# Minibinder design against a Microbacteriaceae 2TM domain-containing protein

The target is a 2TM domain-containing protein from Microbacteriaceae.

Target sequence: MSDQELRDVAKKRLKKQAEFKRYLWTWLGVSVLCSAIWLITSPTEYFWPIWVIFGMGIGALFSGIEAYGKAPTVITDSDIDAEVEKLKGKK

Starting binder: NEEDEEELEELEELENEEDLERKLIIIGIQTGFEVIGVAPAIYKAIKKGNYKTAIIIAITLAIVIIIQINL

Predicted structure:
Amino acid sequence: MSDQELRDVAKKRLKKQAEFKRYLWTWLGVSVLCSAIWLITSPTEYFWPIWVIFGMGIGALFSGIEAYGKAPTVITDSDIDAEVEKLKGKK
Amino acid sequence: NEEDEEELEELEELENEEDLERKLIIIGIQTGFEVIGVAPAIYKAIKKGNYKTAIIIAITLAIVIIIQINL
């Protein structure tokens, strides 16, 4: 494996990590914004911001996995990919 | 060498298209989850006759979805 290929992989990971940090800051800002709007409009009613916070949190989770989580610590992705290909009859 | 760099850039663009497809799927899941959870709050505000609150919640949800698409 050439040094250039190694540098390209590292560069891609650093780029994904920067995207994850941006996403986290945005997610935090949106969470605060939605909670503030709920507090101003209907503080005694259904806490609807929880759905926005959790929904964007799902995106934050996947972004973090892409940035840091390509290590083979959990087998779910490779198992899912293998099962999907088996069902399709493709490699 | 410039030809090698151009080839590498083309390969990176193909990888970015795959990443975009995954991001769109995730955005779809997020949007569905958020709409399903927030819609009752909008409905309840309308039923109480508090249309100002209903509009504010709807606009907030739309802004959140737009933000998600641009991330």

All structures and binding outcomes described here are computed predictions, not measurements.

## Round 1

With mutations R22H and F33V, predicted binding is essentially preserved. The binder's first helix loses the salt bridge from Arg22 to target Glu66. The smaller Val33 keeps target Phe54 but no longer packs against Trp51 or Gly55. These contacts appear dispensable here, and the starting binder remains the parent sequence.

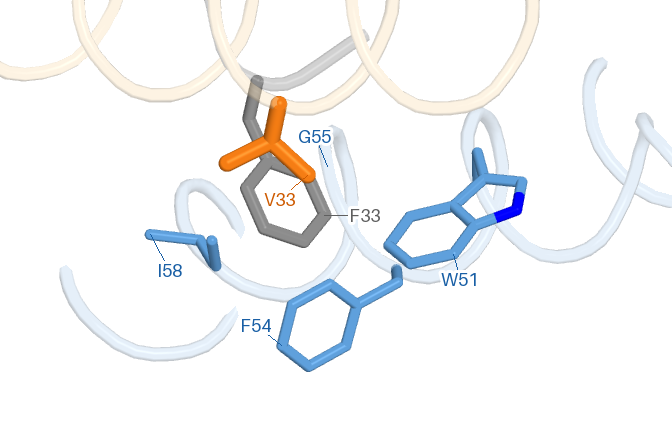
F33V beside target Trp51, Phe54, Gly55 and Ile58, with the old side chain gray, the new one orange and target residues blue. In every panel, a dashed line is a polar contact in that particular model; some don't hold up in repeat predictions, and the text doesn't count them.

## Round 2

Carrying G37M and T60M, the binder is predicted to be impaired relative to the parent sequence. No reliable pose emerges. In the parent, Gly37 hydrogen-bonds through its backbone to target Tyr46, while Thr60 in the second helix rests against target Ile37 and Trp48. A long methionine could crowd either site.

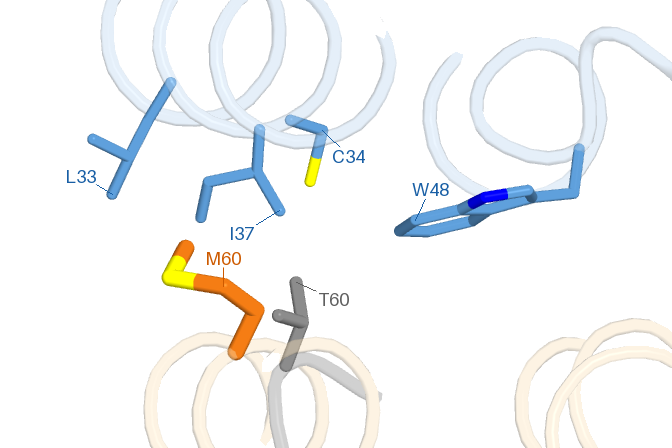
T60M with target Leu33, Cys34, Ile37 and Trp48.

## Round 3

Engineered into the parent sequence, K23R, E34Q, A39S and I46A preserve predicted binding. Binder positions 39 and 46 make no lasting contact, and 23 only grazes target Glu19. Gln34 packs against target Val52 and Gly55 as the glutamate does, but its hydrogen bond shifts from the backbone of Met56 to that of Val52. Elsewhere, binder Gly37 gains a bond to target Trp51 and binder Arg22 loses its salt bridge. The mutations are not kept.

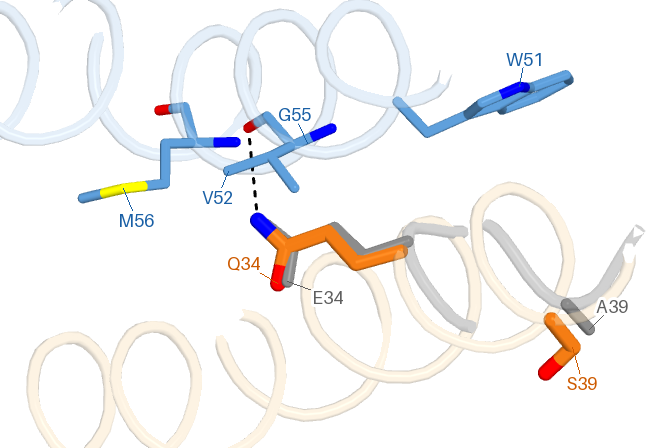
E34Q and A39S with target Trp51, Val52, Gly55 and Met56.

## Round 4

In the modelled complex, the I26F/G37F variant binds less favorably than the parent sequence. It finds no dependable pose. Binder Ile26 normally lies against target Phe62, where a ring may fit poorly. A phenylalanine at 37 could also obstruct the backbone's approach to target Tyr46, but the two effects cannot be separated.

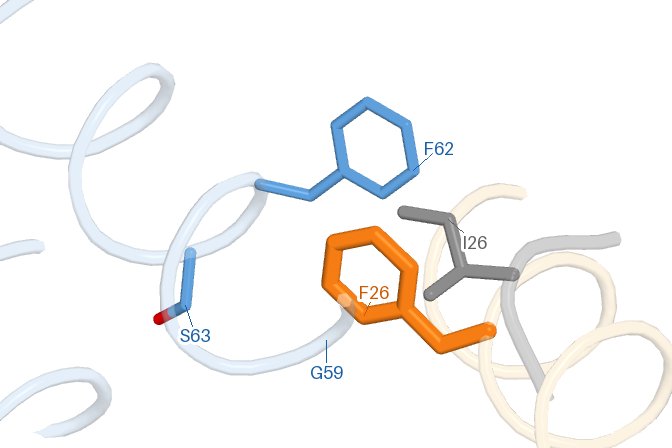
I26F with target Gly59, Phe62 and Ser63.

## Round 5

Mutations E34Q and K44N leave predicted binding about the same. Binder Gln34 again hydrogen-bonds to the backbone of target Val52. A neutral amide should suit this nonpolar surface, yet no advantage shows. Binder position 44 only brushes target Glu45 with either side chain, and the parent sequence stands.

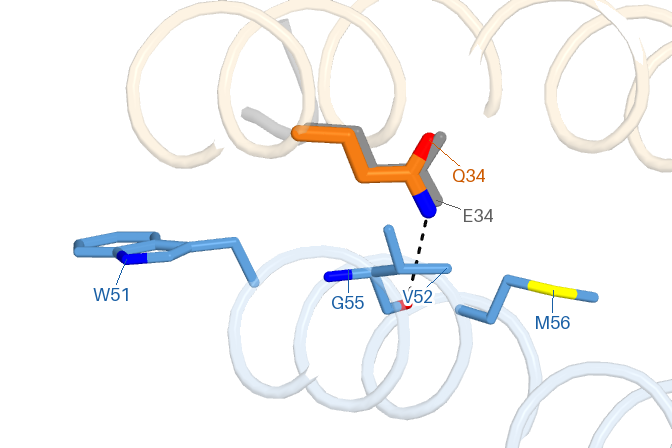
E34Q with target Trp51, Val52, Gly55 and Met56.

## Round 6

With Q30F and F33W, the binder is expected to bind more weakly than the parent sequence. Phe30 adds packing against target Ile58 but cannot make the glutamine's hydrogen bonds to Tyr23 and the Gly55 backbone. Trp33 gains a bond to the backbone of target Trp51, while binder residues 33 and 34 both lose contact with target Gly55. The lost polar contacts and added bulk may together unsettle the fit.

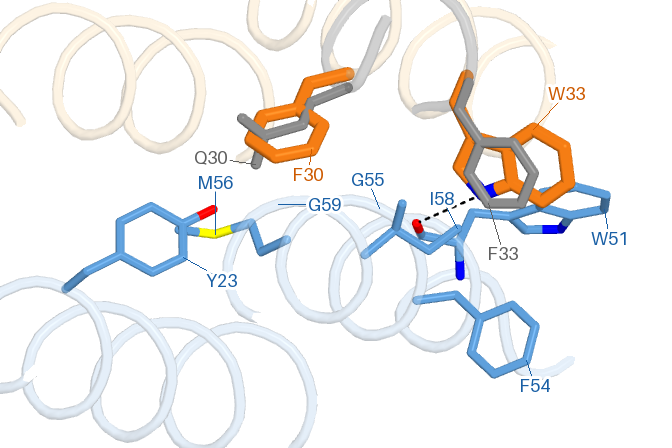
Q30F and F33W with target Tyr23, Trp51, Phe54, Gly55 and Ile58.

## Round 7

Introducing E2P, D19E, F33I and E34Q tightens predicted binding. Binder Glu19 forms a salt bridge with target Lys16, which the aspartate hardly reaches, though it also approaches the like charges of target Glu19 and Glu66. Ile33 covers target Trp51 and Phe54 with less bulk, giving up Gly55. Gln34 bonds to the target's Val52 backbone, and Pro2 makes no stable contact. No single mutation can take the credit, and all four enter the new parent sequence.

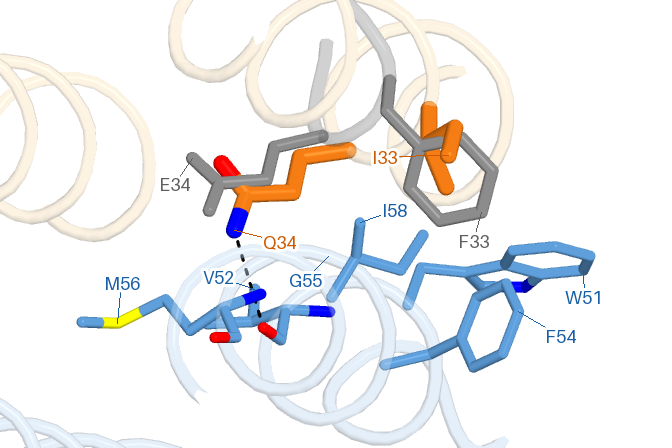
E34Q and F33I with target Trp51, Val52, Phe54 and Gly55.

## Round 8

The E21L/I25K variant is computed to bind about as favorably as the parent sequence. Neither first-helix position engages the target, which probably explains why exchanging charged and nonpolar side chains matters so little. A salt bridge appears between binder Lys44 and target Glu45 without evident benefit, and the parent is retained.

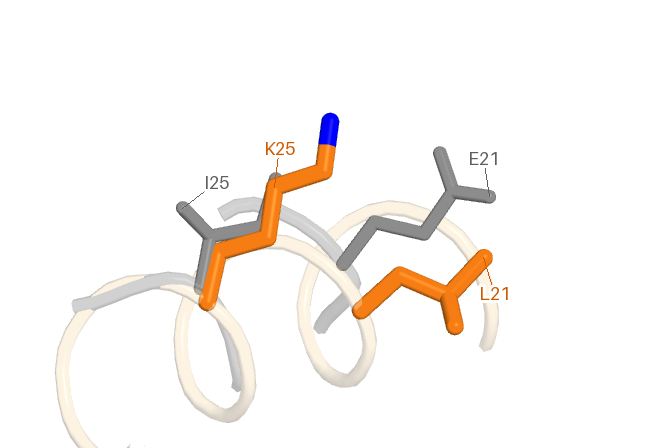
E21L and I25K, with no target residue close enough to be drawn.

## Round 9

With E7I, Q30S, I33S and G37W, predicted binding is greatly diminished. The complex has no trustworthy pose. Binder position 7 lies outside the interface, but the other three form a row along it. Serine is probably too short to replace Gln30's hydrogen bonds or Ile33's packing, and tryptophan adds a large ring where the binder's backbone meets target Tyr46 and Trp51.

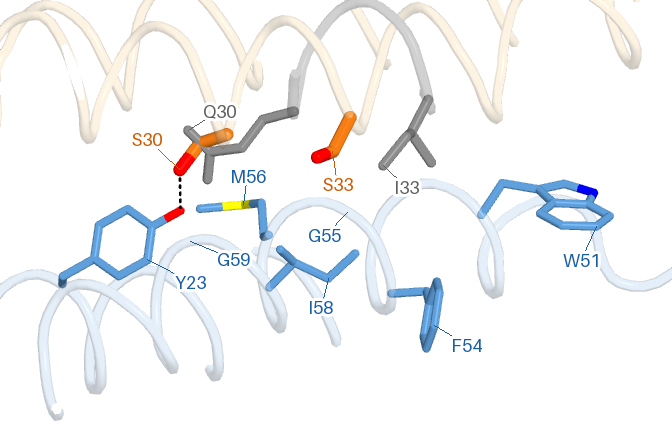
Q30S and I33S with target Tyr23, Trp51, Phe54 and Gly55.

## Round 10

Carrying E17L and Y43D, the binder is essentially unchanged in predicted binding. Both first-helix positions lack steady target contacts before and after. Binder Lys44 again pairs with target Glu45 to no clear effect, and neither mutation is adopted.

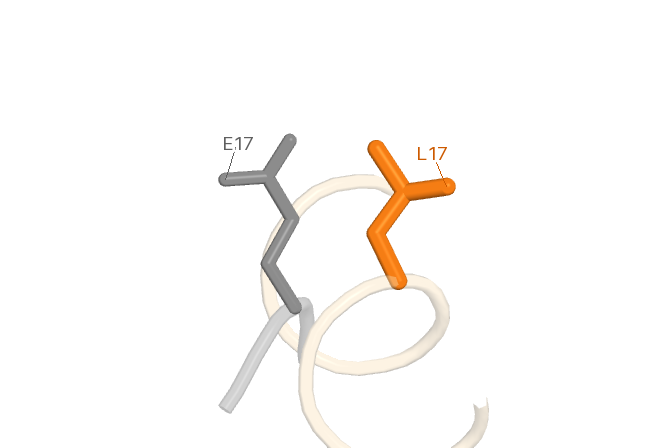
E17L, with no target residue near enough to show.

## Round 11

Placed in the parent sequence, I56Y and V64N loosen predicted binding. These second-helix positions keep their partners: target Thr41 for 56, and Val30 and Val52 for 64. However, binder Ile33 loses target Trp51, and binder Gln34 loses its hydrogen bond and its packing on target Gly55. A polar amide between two valines may be costly, as may the bulkier tyrosine, and the disturbance seems to reach the first helix.

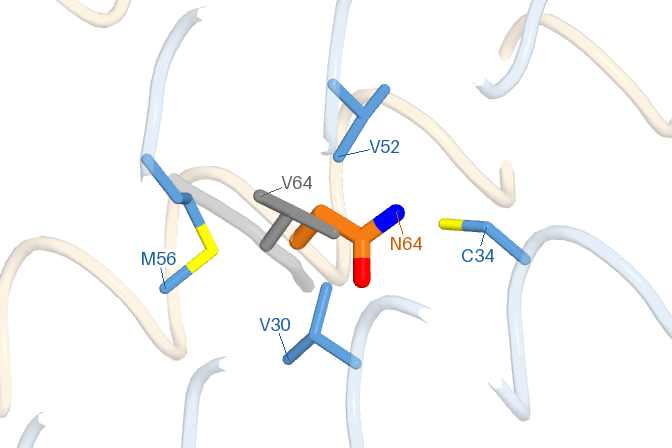
V64N with target Val30, Cys34, Val52 and Met56.

## Round 12

In the predicted complex, the E17L/L24R variant binds about as well as the parent sequence. Neither binder position holds a contact with the target, so the shift toward positive charge seems to go unfelt. The parent stays as it is.

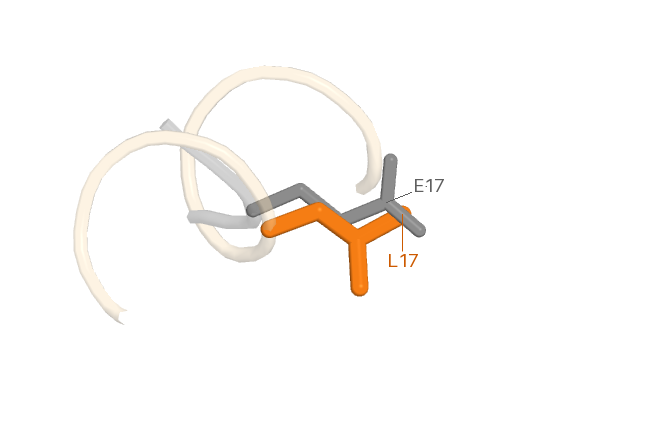
E17L, with no target residue within drawing range.

## Round 13

Mutations I27L and K52E leave computed binding roughly intact. One is a conservative swap in the binder's first helix, the other a charge reversal in its second. Neither site makes a persistent target contact, and neither mutation is carried forward.

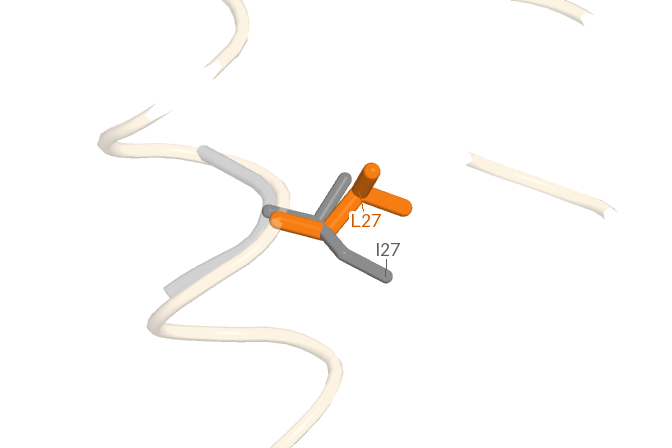
I27L, with no target residue close enough to appear.

## Round 14

Bearing N1G and K44N, the binder improves on the parent sequence in predicted binding. Neither its N-terminal residue nor position 44 has a steady target contact before or after, so the interface offers no explanation. K44N also appears in round 5, in another background, without a gain. Both mutations join the parent sequence.

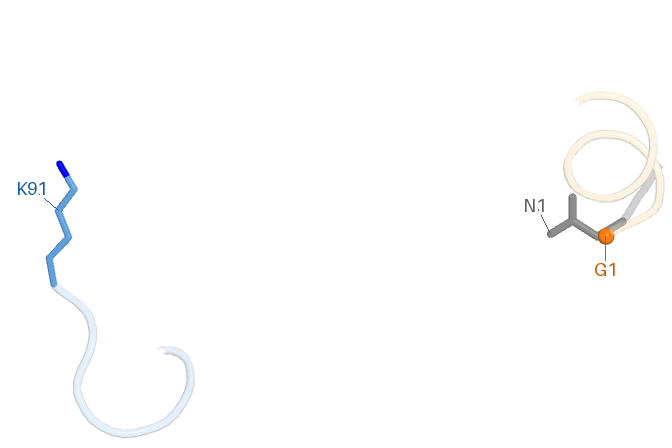
N1G with target Lys91.

## Round 15

Built into the parent sequence, G37A, I56V, I57F and I67R sharply weaken predicted binding. No convincing pose remains. In the parent, Ile56 and Ile57 pack against target Thr41 and Trp48 respectively, and Ile67 skims target Thr26 and Val30. Resizing the first two and charging the third could all spoil this largely nonpolar fit. Even alanine may be too large at binder position 37, though its effect is not isolated.

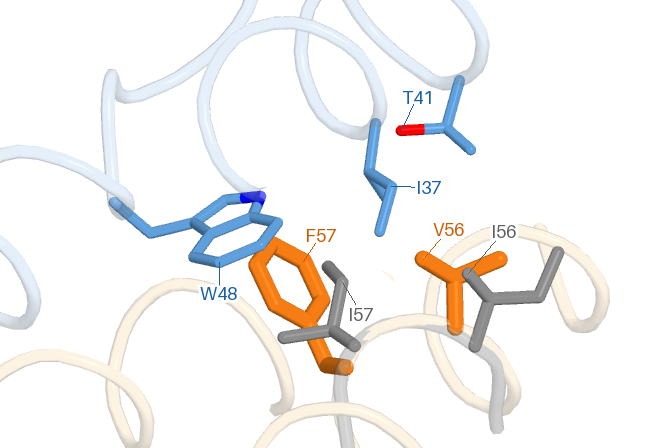
I56V and I57F with target Ile37, Thr41 and Trp48, the variant laid onto the earlier design's pose.

## Round 16

The E19D/I33F variant is modelled as binding less favorably than the parent sequence. This reverses two mutations from round 7, supporting the value of at least one. The contacts do not explain the decline: binder Asp19 keeps the salt bridge to target Lys16 and avoids Glu66, while binder Phe33 regains target Gly55. More contact does not necessarily mean a better fit.

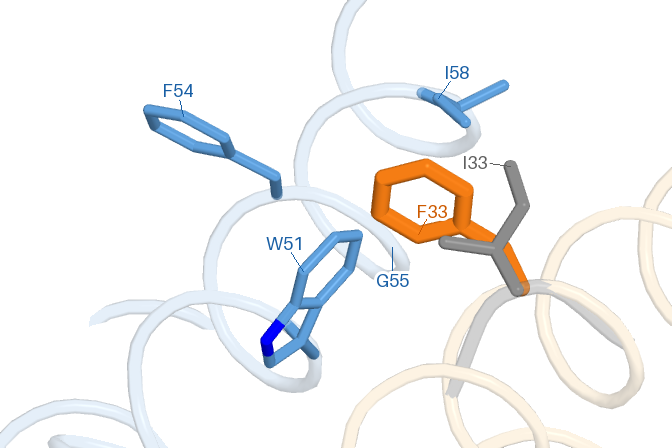
I33F with target Trp51, Phe54, Gly55 and Ile58.

## Round 17

With I56Y and T60W, predicted binding is diminished. Binder Trp60 keeps target Ile37 and Trp48 and spreads onto Val30, Leu33 and Cys34. Meanwhile, Tyr56 barely reaches target Thr41, and binder Val64 loses target Val30. The large rings may prop the second helix away from the target. I56Y is shared with round 11, so it could contribute to both declines.

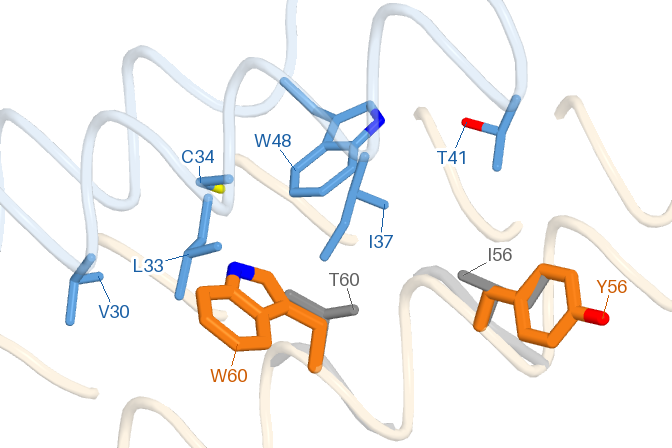
T60W and I56Y with target Val30, Leu33, Cys34, Ile37, Thr41 and Trp48.

## Round 18

Carrying E5P and G32Y, the binder is improved in predicted binding over the parent sequence. Neither position makes a steady target contact, so any reason is indirect. Replacing Gly32 may stiffen the first helix next to Ile33 and Gln34, and proline is often tolerated near a helix's start. Both mutations pass into the parent sequence.

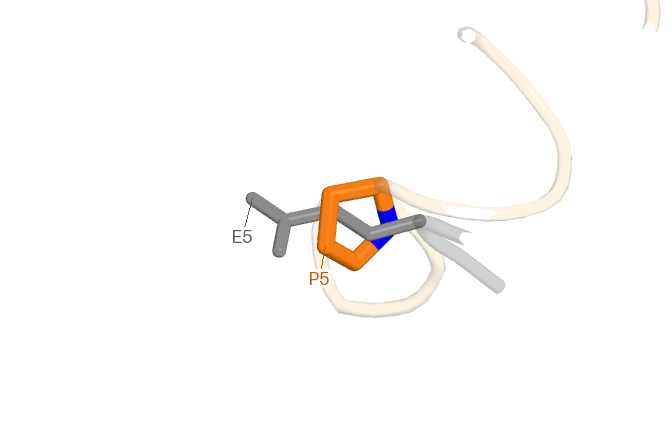
E5P, with no target residue near enough to be drawn.

## Round 19

Added to the parent sequence, T60P and L71H greatly loosen predicted binding. Pro60 keeps target Ile37 but loses Trp48. His71 keeps target Tyr23 and trades Thr26 for Glu19 and a hydrogen bond to Ser63. Although some new packing appears, binder Ala41, Ile56 and Gln68 lose target Tyr46, Thr41 and Met56 respectively. A mid-helix proline breaks backbone hydrogen bonding and may distort the second helix, though the histidine could also contribute.

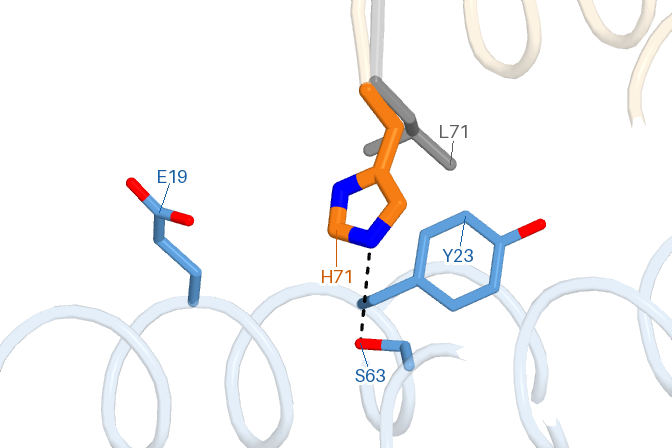
L71H with target Glu19, Tyr23 and Ser63, the old binder laid onto the new pose.

## Final design

The best design is the round 18 variant, which carries N1G, E2P, E5P, D19E, G32Y, F33I, E34Q and K44N. It is predicted to bind far better than the starting binder, with a confidently modelled interface.

Final sequence: GPEDPEELEELEELENEEELERKLIIIGIQTYIQVIGVAPAIYNAIKKGNYKTAIIIAITLAIVIIIQINL

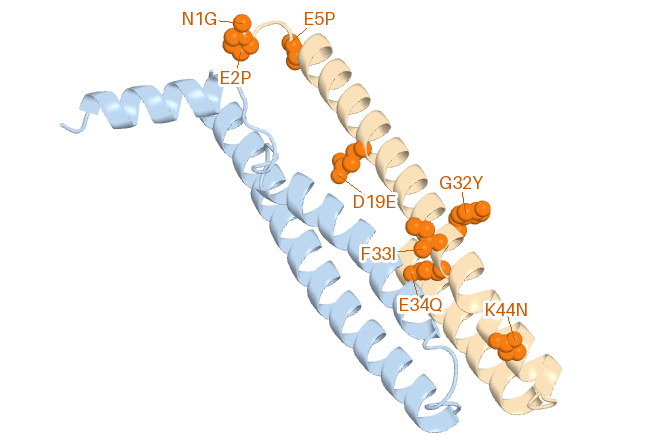
The final complex, with the target pale blue, the binder pale orange and side chains that differ from the start as orange spheres.

## What this target wants

The predictions favor two helices presenting mostly modest side chains to a largely nonpolar surface. On the binder's first helix, Ile26 meets target Phe62, Ile33 meets Trp51 and Phe54, and Val38 and Ala41 meet Trp48. Amides at binder positions 30 and 34 supply hydrogen bonds to target Tyr23 and the backbones of Gly55 and Val52. Binder position 37, beside target Tyr46 and Trp51, is safest as glycine: every variant replacing it loses a reliable pose, although each carries other mutations too.

On the second helix, the predictions favor branched, nonaromatic side chains: Ile56 against target Thr41, Ile57 and Thr60 against Trp48, Val64 and Ile67 against Val30, and Leu71 against Tyr23 and Thr26. Variants with rings, proline or more polar residues along this face all fare worse, as do those with added aromatic bulk on the first helix's contact face.

Binder Glu15, Glu19, Arg22 and Lys48 complement target Lys12, Lys16, Glu66 and Glu45 respectively, though the Arg22 bridge can go at little predicted cost. Positions off the interface are mostly tolerant and sometimes bring predicted gains, so they are reasonable places to explore while the core is kept intact.